# Shaping a minibinder against a bacterial YgjP-like protein

The target, a bacterial YgjP-like metallopeptidase domain-containing protein: MLPFGRRALRRWFKKRAAEKIIPRAERFAQSLGVKYNQIQMTDSKFRWGSCSTKDNLNLNWRLIKAPVFVIDYIIVHELTHLIEGNHTPRFWNIVHAQVANMDKAKKWLKENGQLLLSDL

The starting binder, 72 residues long: MKKEKEEMIEDLKEVYNSFSRKRKRQIRRYYRKRKKKGNFTKEDYEDIKYQLEFLEEAKEYYEEVVKELKAQ

In silico complex, binder last:
Amino acid sequence: MLPFGRRALRRWFKKRAAEKIIPRAERFAQSLGVKYNQIQMTDSKFRWGSCSTKDNLNLNWRLIKAPVFVIDYIIVHELTHLIEGNHTPRFWNIVHAQVANMDKAKKWLKENGQLLLSDL
Amino acid sequence: MKKEKEEMIEDLKEVYNSFSRKRKRQIRRYYRKRKKKGNFTKEDYEDIKYQLEFLEEAKEYYEEVVKELKAQ
Repeated sequence: MLPFGRRALRRWFKKRAAEKIIPRAERFAQSLGVKYNQIQMTDSKFRWGSCSTKDNLNLNWRLIKAPVFVIDYIIVHELTHLIEGNHTPRFWNIVHAQVANMDKAKKWLKENGQLLLSDL
Repeated sequence: MKKEKEEMIEDLKEVYNSFSRKRKRQIRRYYRKRKKKGNFTKEDYEDIKYQLEFLEEAKEYYEEVVKELKAQ
């Protein structure tokens, strides 16, 4: 069991992440013309997001600590799997059309992502 | 009971301070590197503002929890 302080902050971070990230995901879903089943805040130490076969979007709560262009990139990346299941040229064209800073976001995650995934 | 609340407050303080210090350091290092390379933009300024605002929200939450624990 996690100590009290860690549990309290983690719970608040998950709540705050849902409050900030879900509305952004809804706007991008409308822009893309896609429909997802639900969005869940997850606690993976290995991935920022996923899209399940039942169209559930799983988004890591730790994204709340990243700049907005990184958050948007991850959202759009996962939503695009509803259109194109594989990372084809079409997949990336769709992502890039929604997030002009795609390459900046990828670089940011390479350089800073592990620090956000490790813990609080 | 009173001792347990003090331990909870001290644990929360320790966790919050560690989080806050590490995040501020990461933000400072990343944007100093961008400025040094001549890559600093208006967008970077807004990104810093967003991240610092989140840290302020976390501080406010931390302070509220401490206040509530002391009131018990």

The binder's two helices lie across a mostly helical site. The target offers hydrophobic side chains (Phe4, Leu9, Trp12, Phe13), accessible backbone around Ile64, Lys65 and Val68, and positive charges (Arg16, Lys20, Lys104).

All structures here are modeled, so every effect on binding is a prediction, not a measurement. Each mutant is built on and compared with the parent sequence, the best design up to that point.

## R23E and Y30Q

Problem: What happens when the binder's first helix takes R23E and Y30Q?

Solution: The pair is predicted to be severely damaging. Glu23 forms a salt bridge with target Lys65 but lacks Arg23's hydrogen bond to that residue's backbone. Gln30 gives up Tyr30's packing against target Trp108, and binder Asp44 loses its salt bridge to target Lys104. Either change could be responsible.

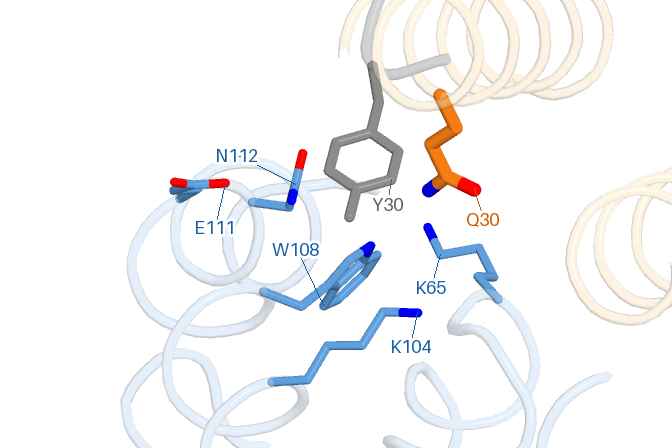
Y30Q near target Lys65 and Trp108, with the old side chain gray, the new one orange and target residues blue. In every panel, a dashed line is a polar contact in that particular model; the text goes by what most predictions agree on, which may be fewer bonds.

## R23V

Problem: How does R23V fare on its own?

Solution: Predicted binding is reduced. Arg23 hydrogen-bonds to the target's Lys65 backbone and rests against Lys65 and Leu116, whereas valine only grazes them. A short, branched side chain probably lacks the reach.

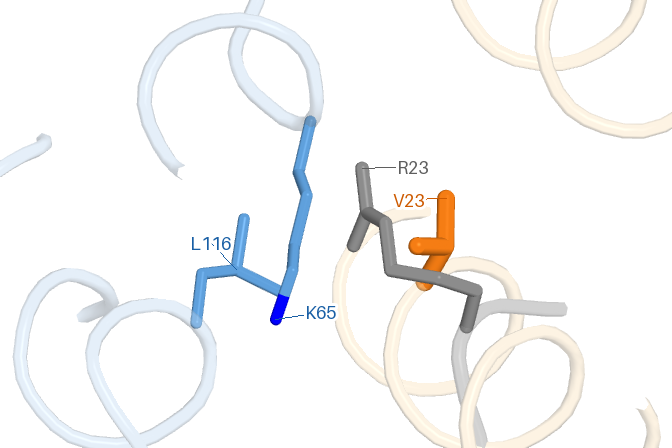
R23V beside target Lys65 and Leu116.

## Q51M

Problem: What does Q51M do in the second helix?

Solution: It is predicted to be tolerated. Methionine, similar in length to glutamine, lies against the same target proline, Pro67. Binder Asp47 gains a hydrogen bond to the target's Val68 backbone without evident benefit.

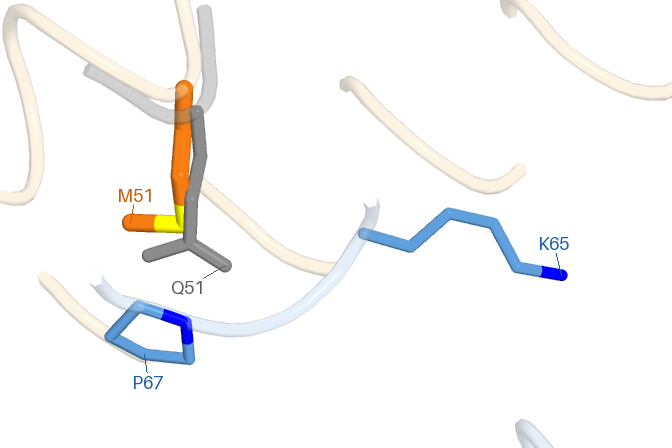
Q51M with target Lys65 and Pro67.

## L12Y

Problem: What follows from the larger side chain of L12Y?

Solution: The change is predicted to be damaging. Tyrosine keeps leucine's contacts with target Gly5 and Leu9 and adds Phe4, but binder Val15 and Tyr61 both lose touch with target Leu9. The ring may crowd its neighbors away.

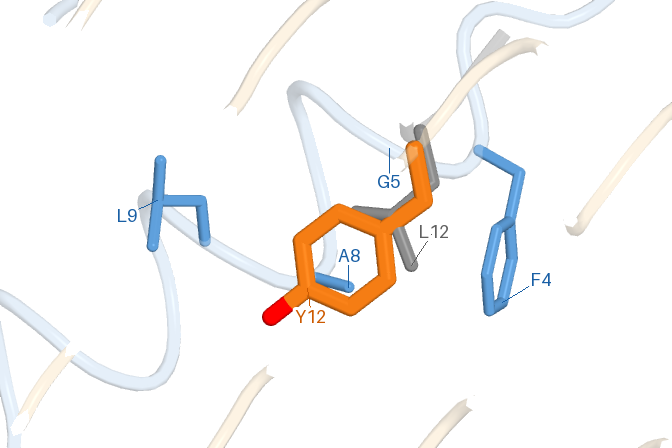
L12Y among target Phe4, Gly5 and Leu9.

## Q26Y

Problem: How does the first helix respond to Q26Y?

Solution: Predicted binding is essentially unchanged. Gln26 only skims the target, while tyrosine hydrogen-bonds to target Trp108 and packs against it and Leu115. Binder Gln51 leaves target Pro67, perhaps offsetting the gain.

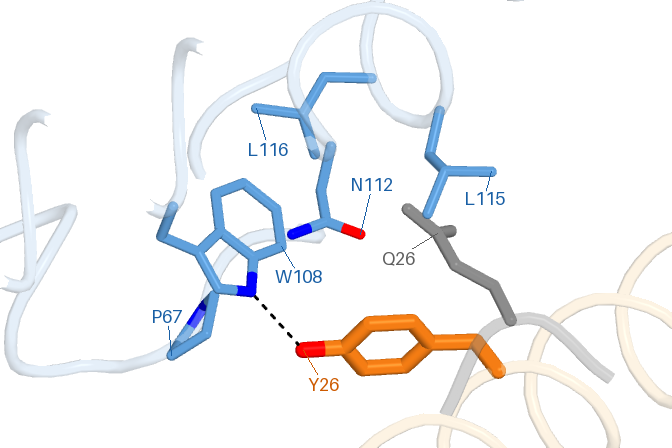
Q26Y near target Trp108 and Leu115.

## D11E

Problem: What comes of lengthening an acid with D11E?

Solution: The mutant is predicted to be tolerated. Glutamate keeps aspartate's hydrogen bond to the target's Gly5 backbone, adds one to the Arg6 backbone and touches Pro3. Either acid seems to suit the start of this target helix, where backbone NH groups are typically free.

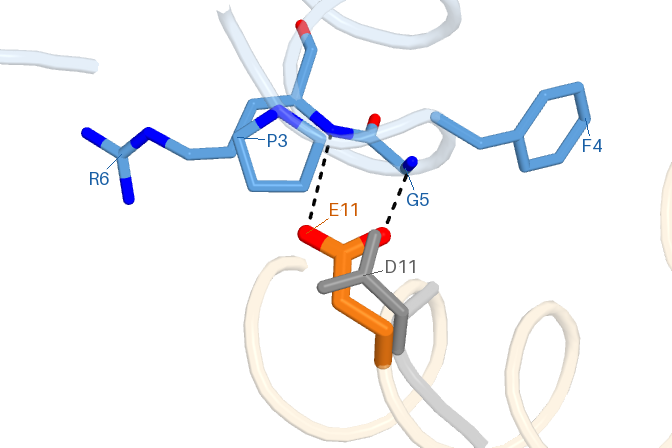
D11E beside target Pro3, Gly5 and Arg6.

## K33N and A58R

Problem: What is the effect of K33N with A58R?

Solution: Predicted binding stays about level. Lys33 hardly meets the target, and Asn33 makes no lasting contact. Arg58 trades alanine's contact with target Trp12 for Phe13 and a hydrogen bond to the Leu120 backbone. Binder Asp11 and Val15 also switch partners, suggesting some flexibility here.

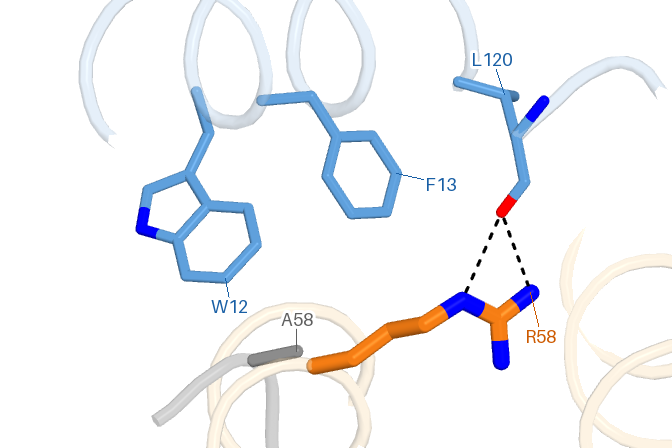
A58R with target Trp12, Phe13 and Leu120.

## R23Y

Problem: How does R23Y compare with the parent sequence?

Solution: It is predicted to be advantageous, and this mutant becomes the parent sequence. Tyrosine loses arginine's contact with target Leu116 but keeps both the packing on Lys65 and the hydrogen bond to its backbone. Binder Asp47 and Gln51 gain hydrogen bonds to the target backbone at Val68 and Lys65, respectively. The ring plausibly supplies reach without putting a positive charge beside the lysine.

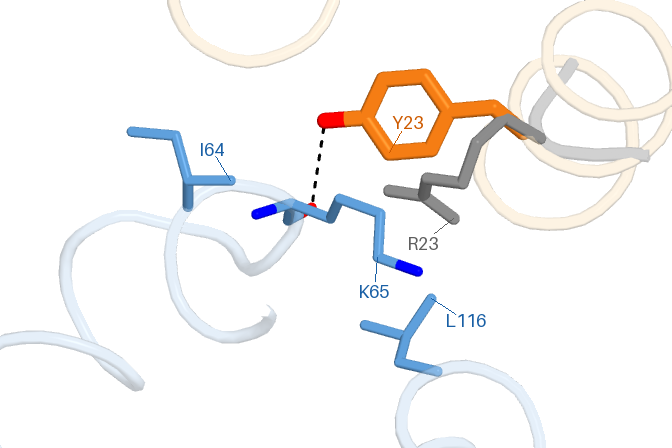
R23Y beside target Lys65 and Leu116.

## L12Y and Q26E

Problem: What happens when L12Y is combined with Q26E?

Solution: Predicted binding is reduced. Tyr12 lacks the contact leucine now makes with target Phe4, and binder Asp11 loses its backbone hydrogen bonds to the target. Glu26 exchanges glutamine's hydrogen bond to target Asn112 for packing on Leu115. Crowding at position 12 fits again, though Q26E may contribute.

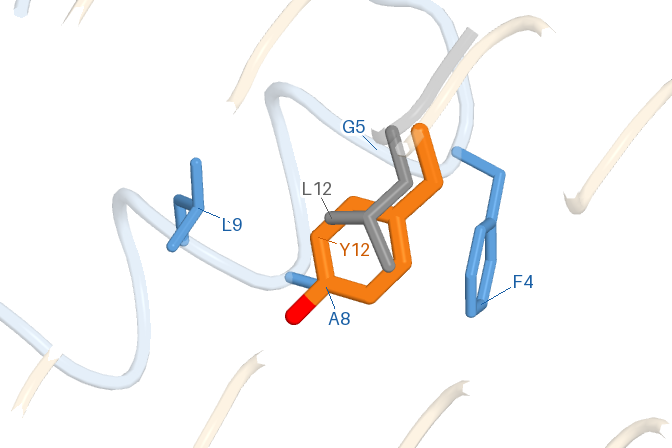
L12Y near target Phe4, Gly5 and Leu9.

## R34E and E57Y

Problem: What do R34E and E57Y do together?

Solution: They are predicted to be tolerated. Glu34 removes Arg34's like-charge encounter with target Lys104 but forms no salt bridge. Tyr57 still lies against target Trp12, while Glu57's salt bridges to target Arg16 and Lys20 vanish. The effects may cancel, or both may be small.

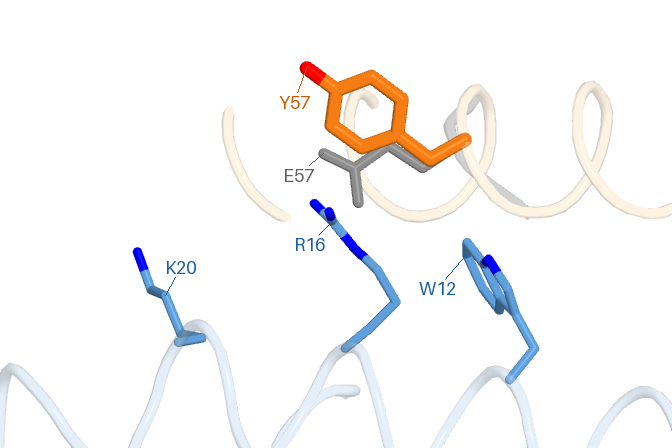
E57Y with target Trp12, Arg16 and Lys20.

## F54Y

Problem: What does the added hydroxyl of F54Y do?

Solution: Predicted binding is reduced. Tyrosine retains phenylalanine's contacts with target Trp12, Phe13 and Ile64 and adds Lys65, so lost packing here is not the explanation. The hydroxyl gains no hydrogen bond to the target and may be costly to bury among hydrophobic groups.

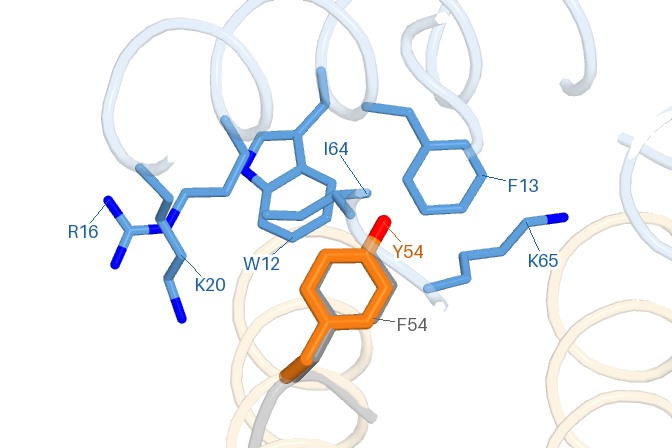
F54Y among target Trp12, Phe13, Ile64 and Lys65.

## L12H and E57F

Problem: How does the binder fare with L12H and E57F?

Solution: The pair is predicted to be severely damaging. The model cannot place the binder reliably, so new contacts are unknown. Histidine brings polarity where leucine meets target Phe4, Gly5 and Leu9, and phenylalanine cannot form Glu57's salt bridges. The earlier tolerance of Tyr57 casts suspicion on His12 without proving it responsible.

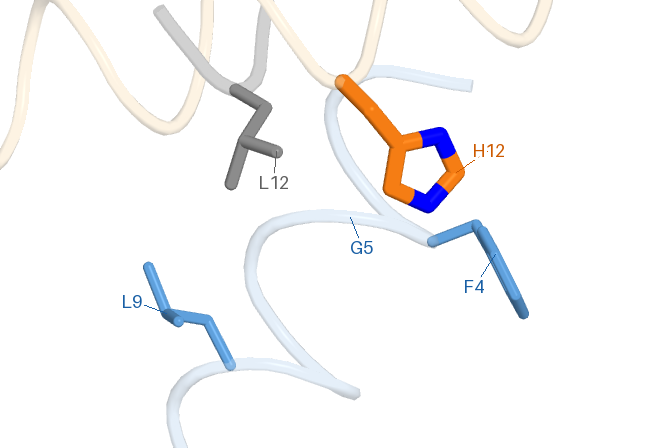
L12H with target Phe4, Gly5 and Leu9.

## K22Y and Y30R

Problem: What results from pairing K22Y with Y30R?

Solution: Predicted binding is greatly reduced. Lys22 only brushes target Asp119, while Tyr22 packs on target Leu116. Arg30 meets target Phe69 instead of Trp108, and binder Tyr23 loses its hydrogen bond to the target backbone. Both mutants replacing Tyr30 fare poorly, hinting that its ring matters, but each carries another change.

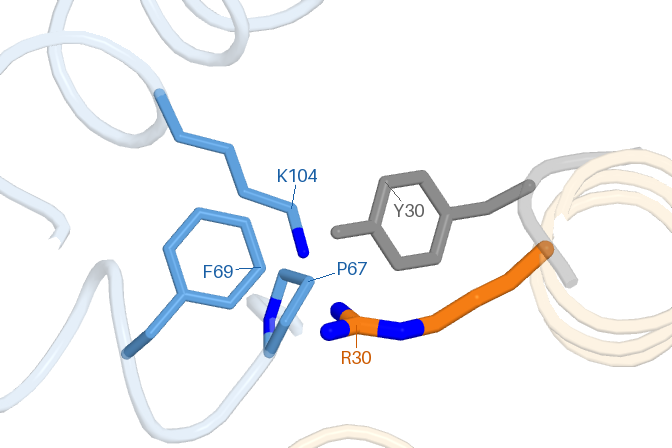
Y30R near target Phe69 and Lys104, with the old binder laid onto the new pose.

## D47E and Q51T

Problem: How do D47E and Q51T affect the second helix?

Solution: They are predicted to be damaging. Glu47 preserves aspartate's contacts, but Thr51 loses glutamine's packing on target Pro67 and its bond to the Lys65 backbone. Binder Glu43 and Tyr50 also lose hydrogen bonds to the target. Threonine may be too short, or glutamate may nudge the helix.

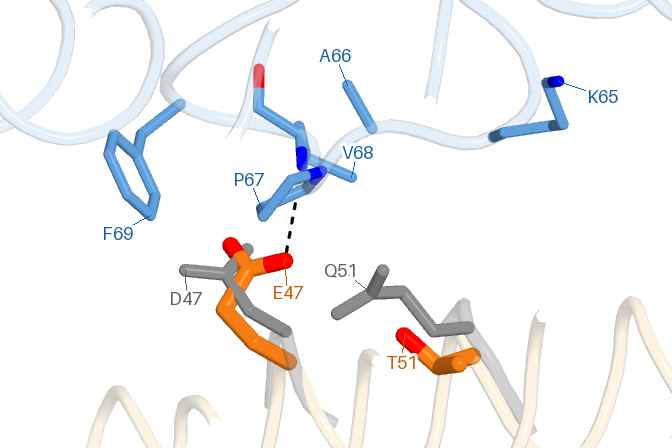
D47E and Q51T beside target Lys65, Pro67 and Val68.

## F19M

Problem: What happens when F19M replaces a ring with a flexible chain?

Solution: Predicted binding is about the same. Methionine keeps phenylalanine's contact with target Phe13 and also reaches Leu120, suggesting that hydrophobic bulk suffices.

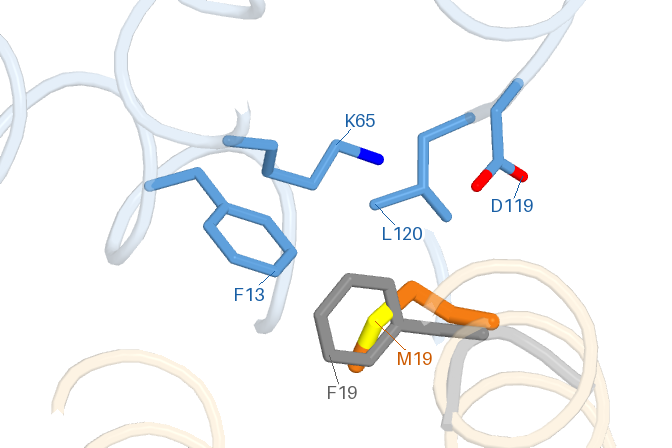
F19M with target Phe13 and Leu120.

## Y23D

Problem: What is the consequence of Y23D?

Solution: The change is predicted to be severely damaging, leaving no trustworthy model of the complex. Aspartate is probably too short to replace tyrosine's packing and backbone bond at target Lys65, despite its complementary charge.

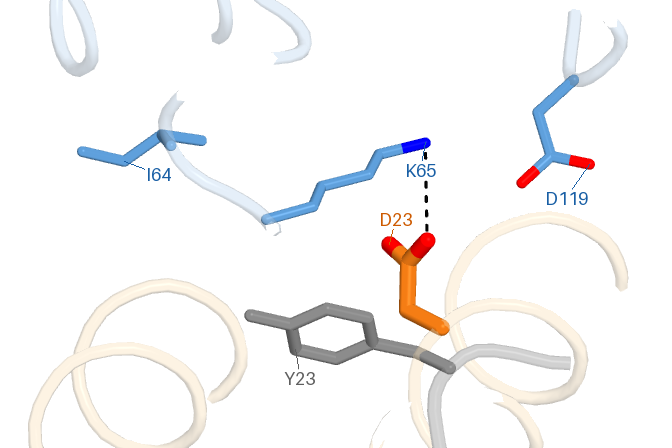
Y23D near target Ile64, Lys65 and Asp119.

## Y61K

Problem: How does Y61K play out in the second helix?

Solution: It is predicted to be tolerated. Lysine loses tyrosine's hydrogen bond to the target's Ala8 backbone but still packs on Leu9 and Trp12, presumably through its hydrocarbon stem. That bond appears dispensable.

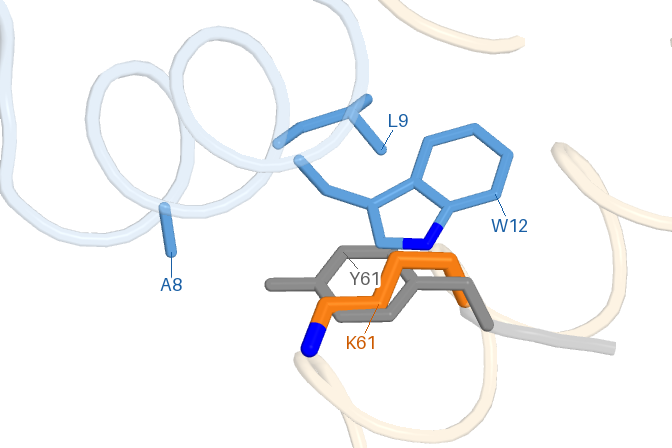
Y61K beside target Ala8, Leu9 and Trp12.

## D47N and Y61F

Problem: What do D47N and Y61F bring in combination?

Solution: Predicted binding is improved, and both changes enter the parent sequence. Asn47 drops aspartate's charge and its contact with target Phe69 but keeps Pro67 and the Val68 backbone bond. Phe61 packs on target Ala8, Leu9 and Trp12 without tyrosine's hydrogen bond, which may suit this hydrophobic patch. Binder Gln26 now bonds to the target's Lys65 backbone in place of Tyr23, and binder Tyr30 shifts from target Trp108 to Phe69. Neither change can be credited alone.

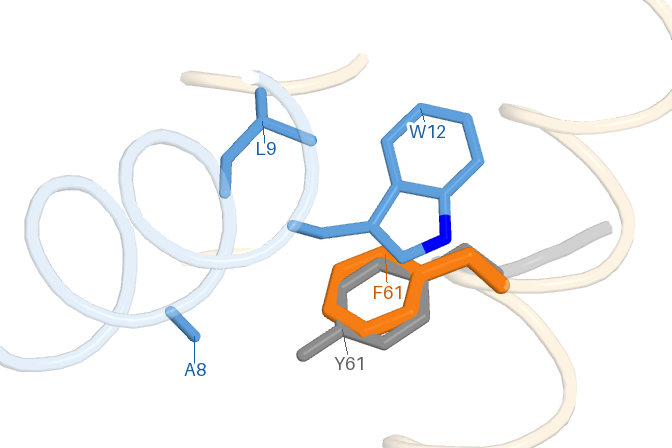
Y61F among target Ala8, Leu9 and Trp12.

## What the target wants

The best design carries R23Y, D47N and Y61F, and its predicted binding is greatly improved over the start.

Its sequence: MKKEKEEMIEDLKEVYNSFSRKYKRQIRRYYRKRKKKGNFTKEDYENIKYQLEFLEEAKEFYEEVVKELKAQ

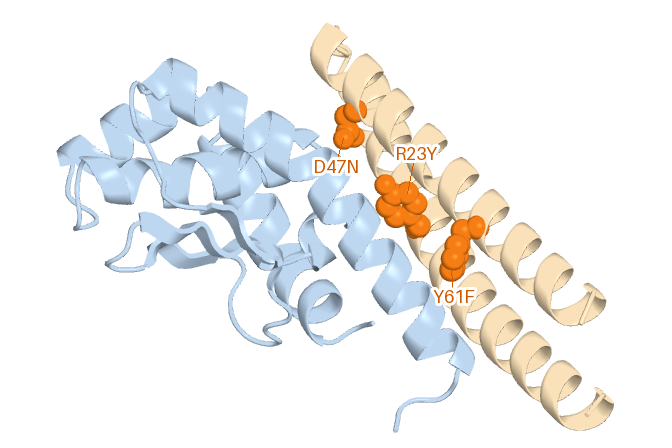
The whole final complex, with the target pale blue, the binder pale orange and side chains that differ from the start as orange spheres.

The predictions favor hydrophobic cover along the target's first helix: leucine at binder position 12, phenylalanine or methionine at 19, phenylalanine at 54, and a side chain at 61 that packs on target Leu9 and Trp12. Binder Met8, Val15, Val65 and Leu69 complete this surface, though they remain untested.

Around target residues 64 to 68, the models favor packing combined with backbone hydrogen bonds, supplied by binder Tyr23, Gln26, Asn47 and the untested Tyr50. Tyr30 seems worth keeping, as does an acid at binder position 11. Glu57's salt bridges appear negotiable, at least alongside R34E.

The predictions argue against short side chains at binder position 23, larger rings at 12 and a hydroxyl at 54. Extra contacts or a new salt bridge do not by themselves ensure better predicted binding.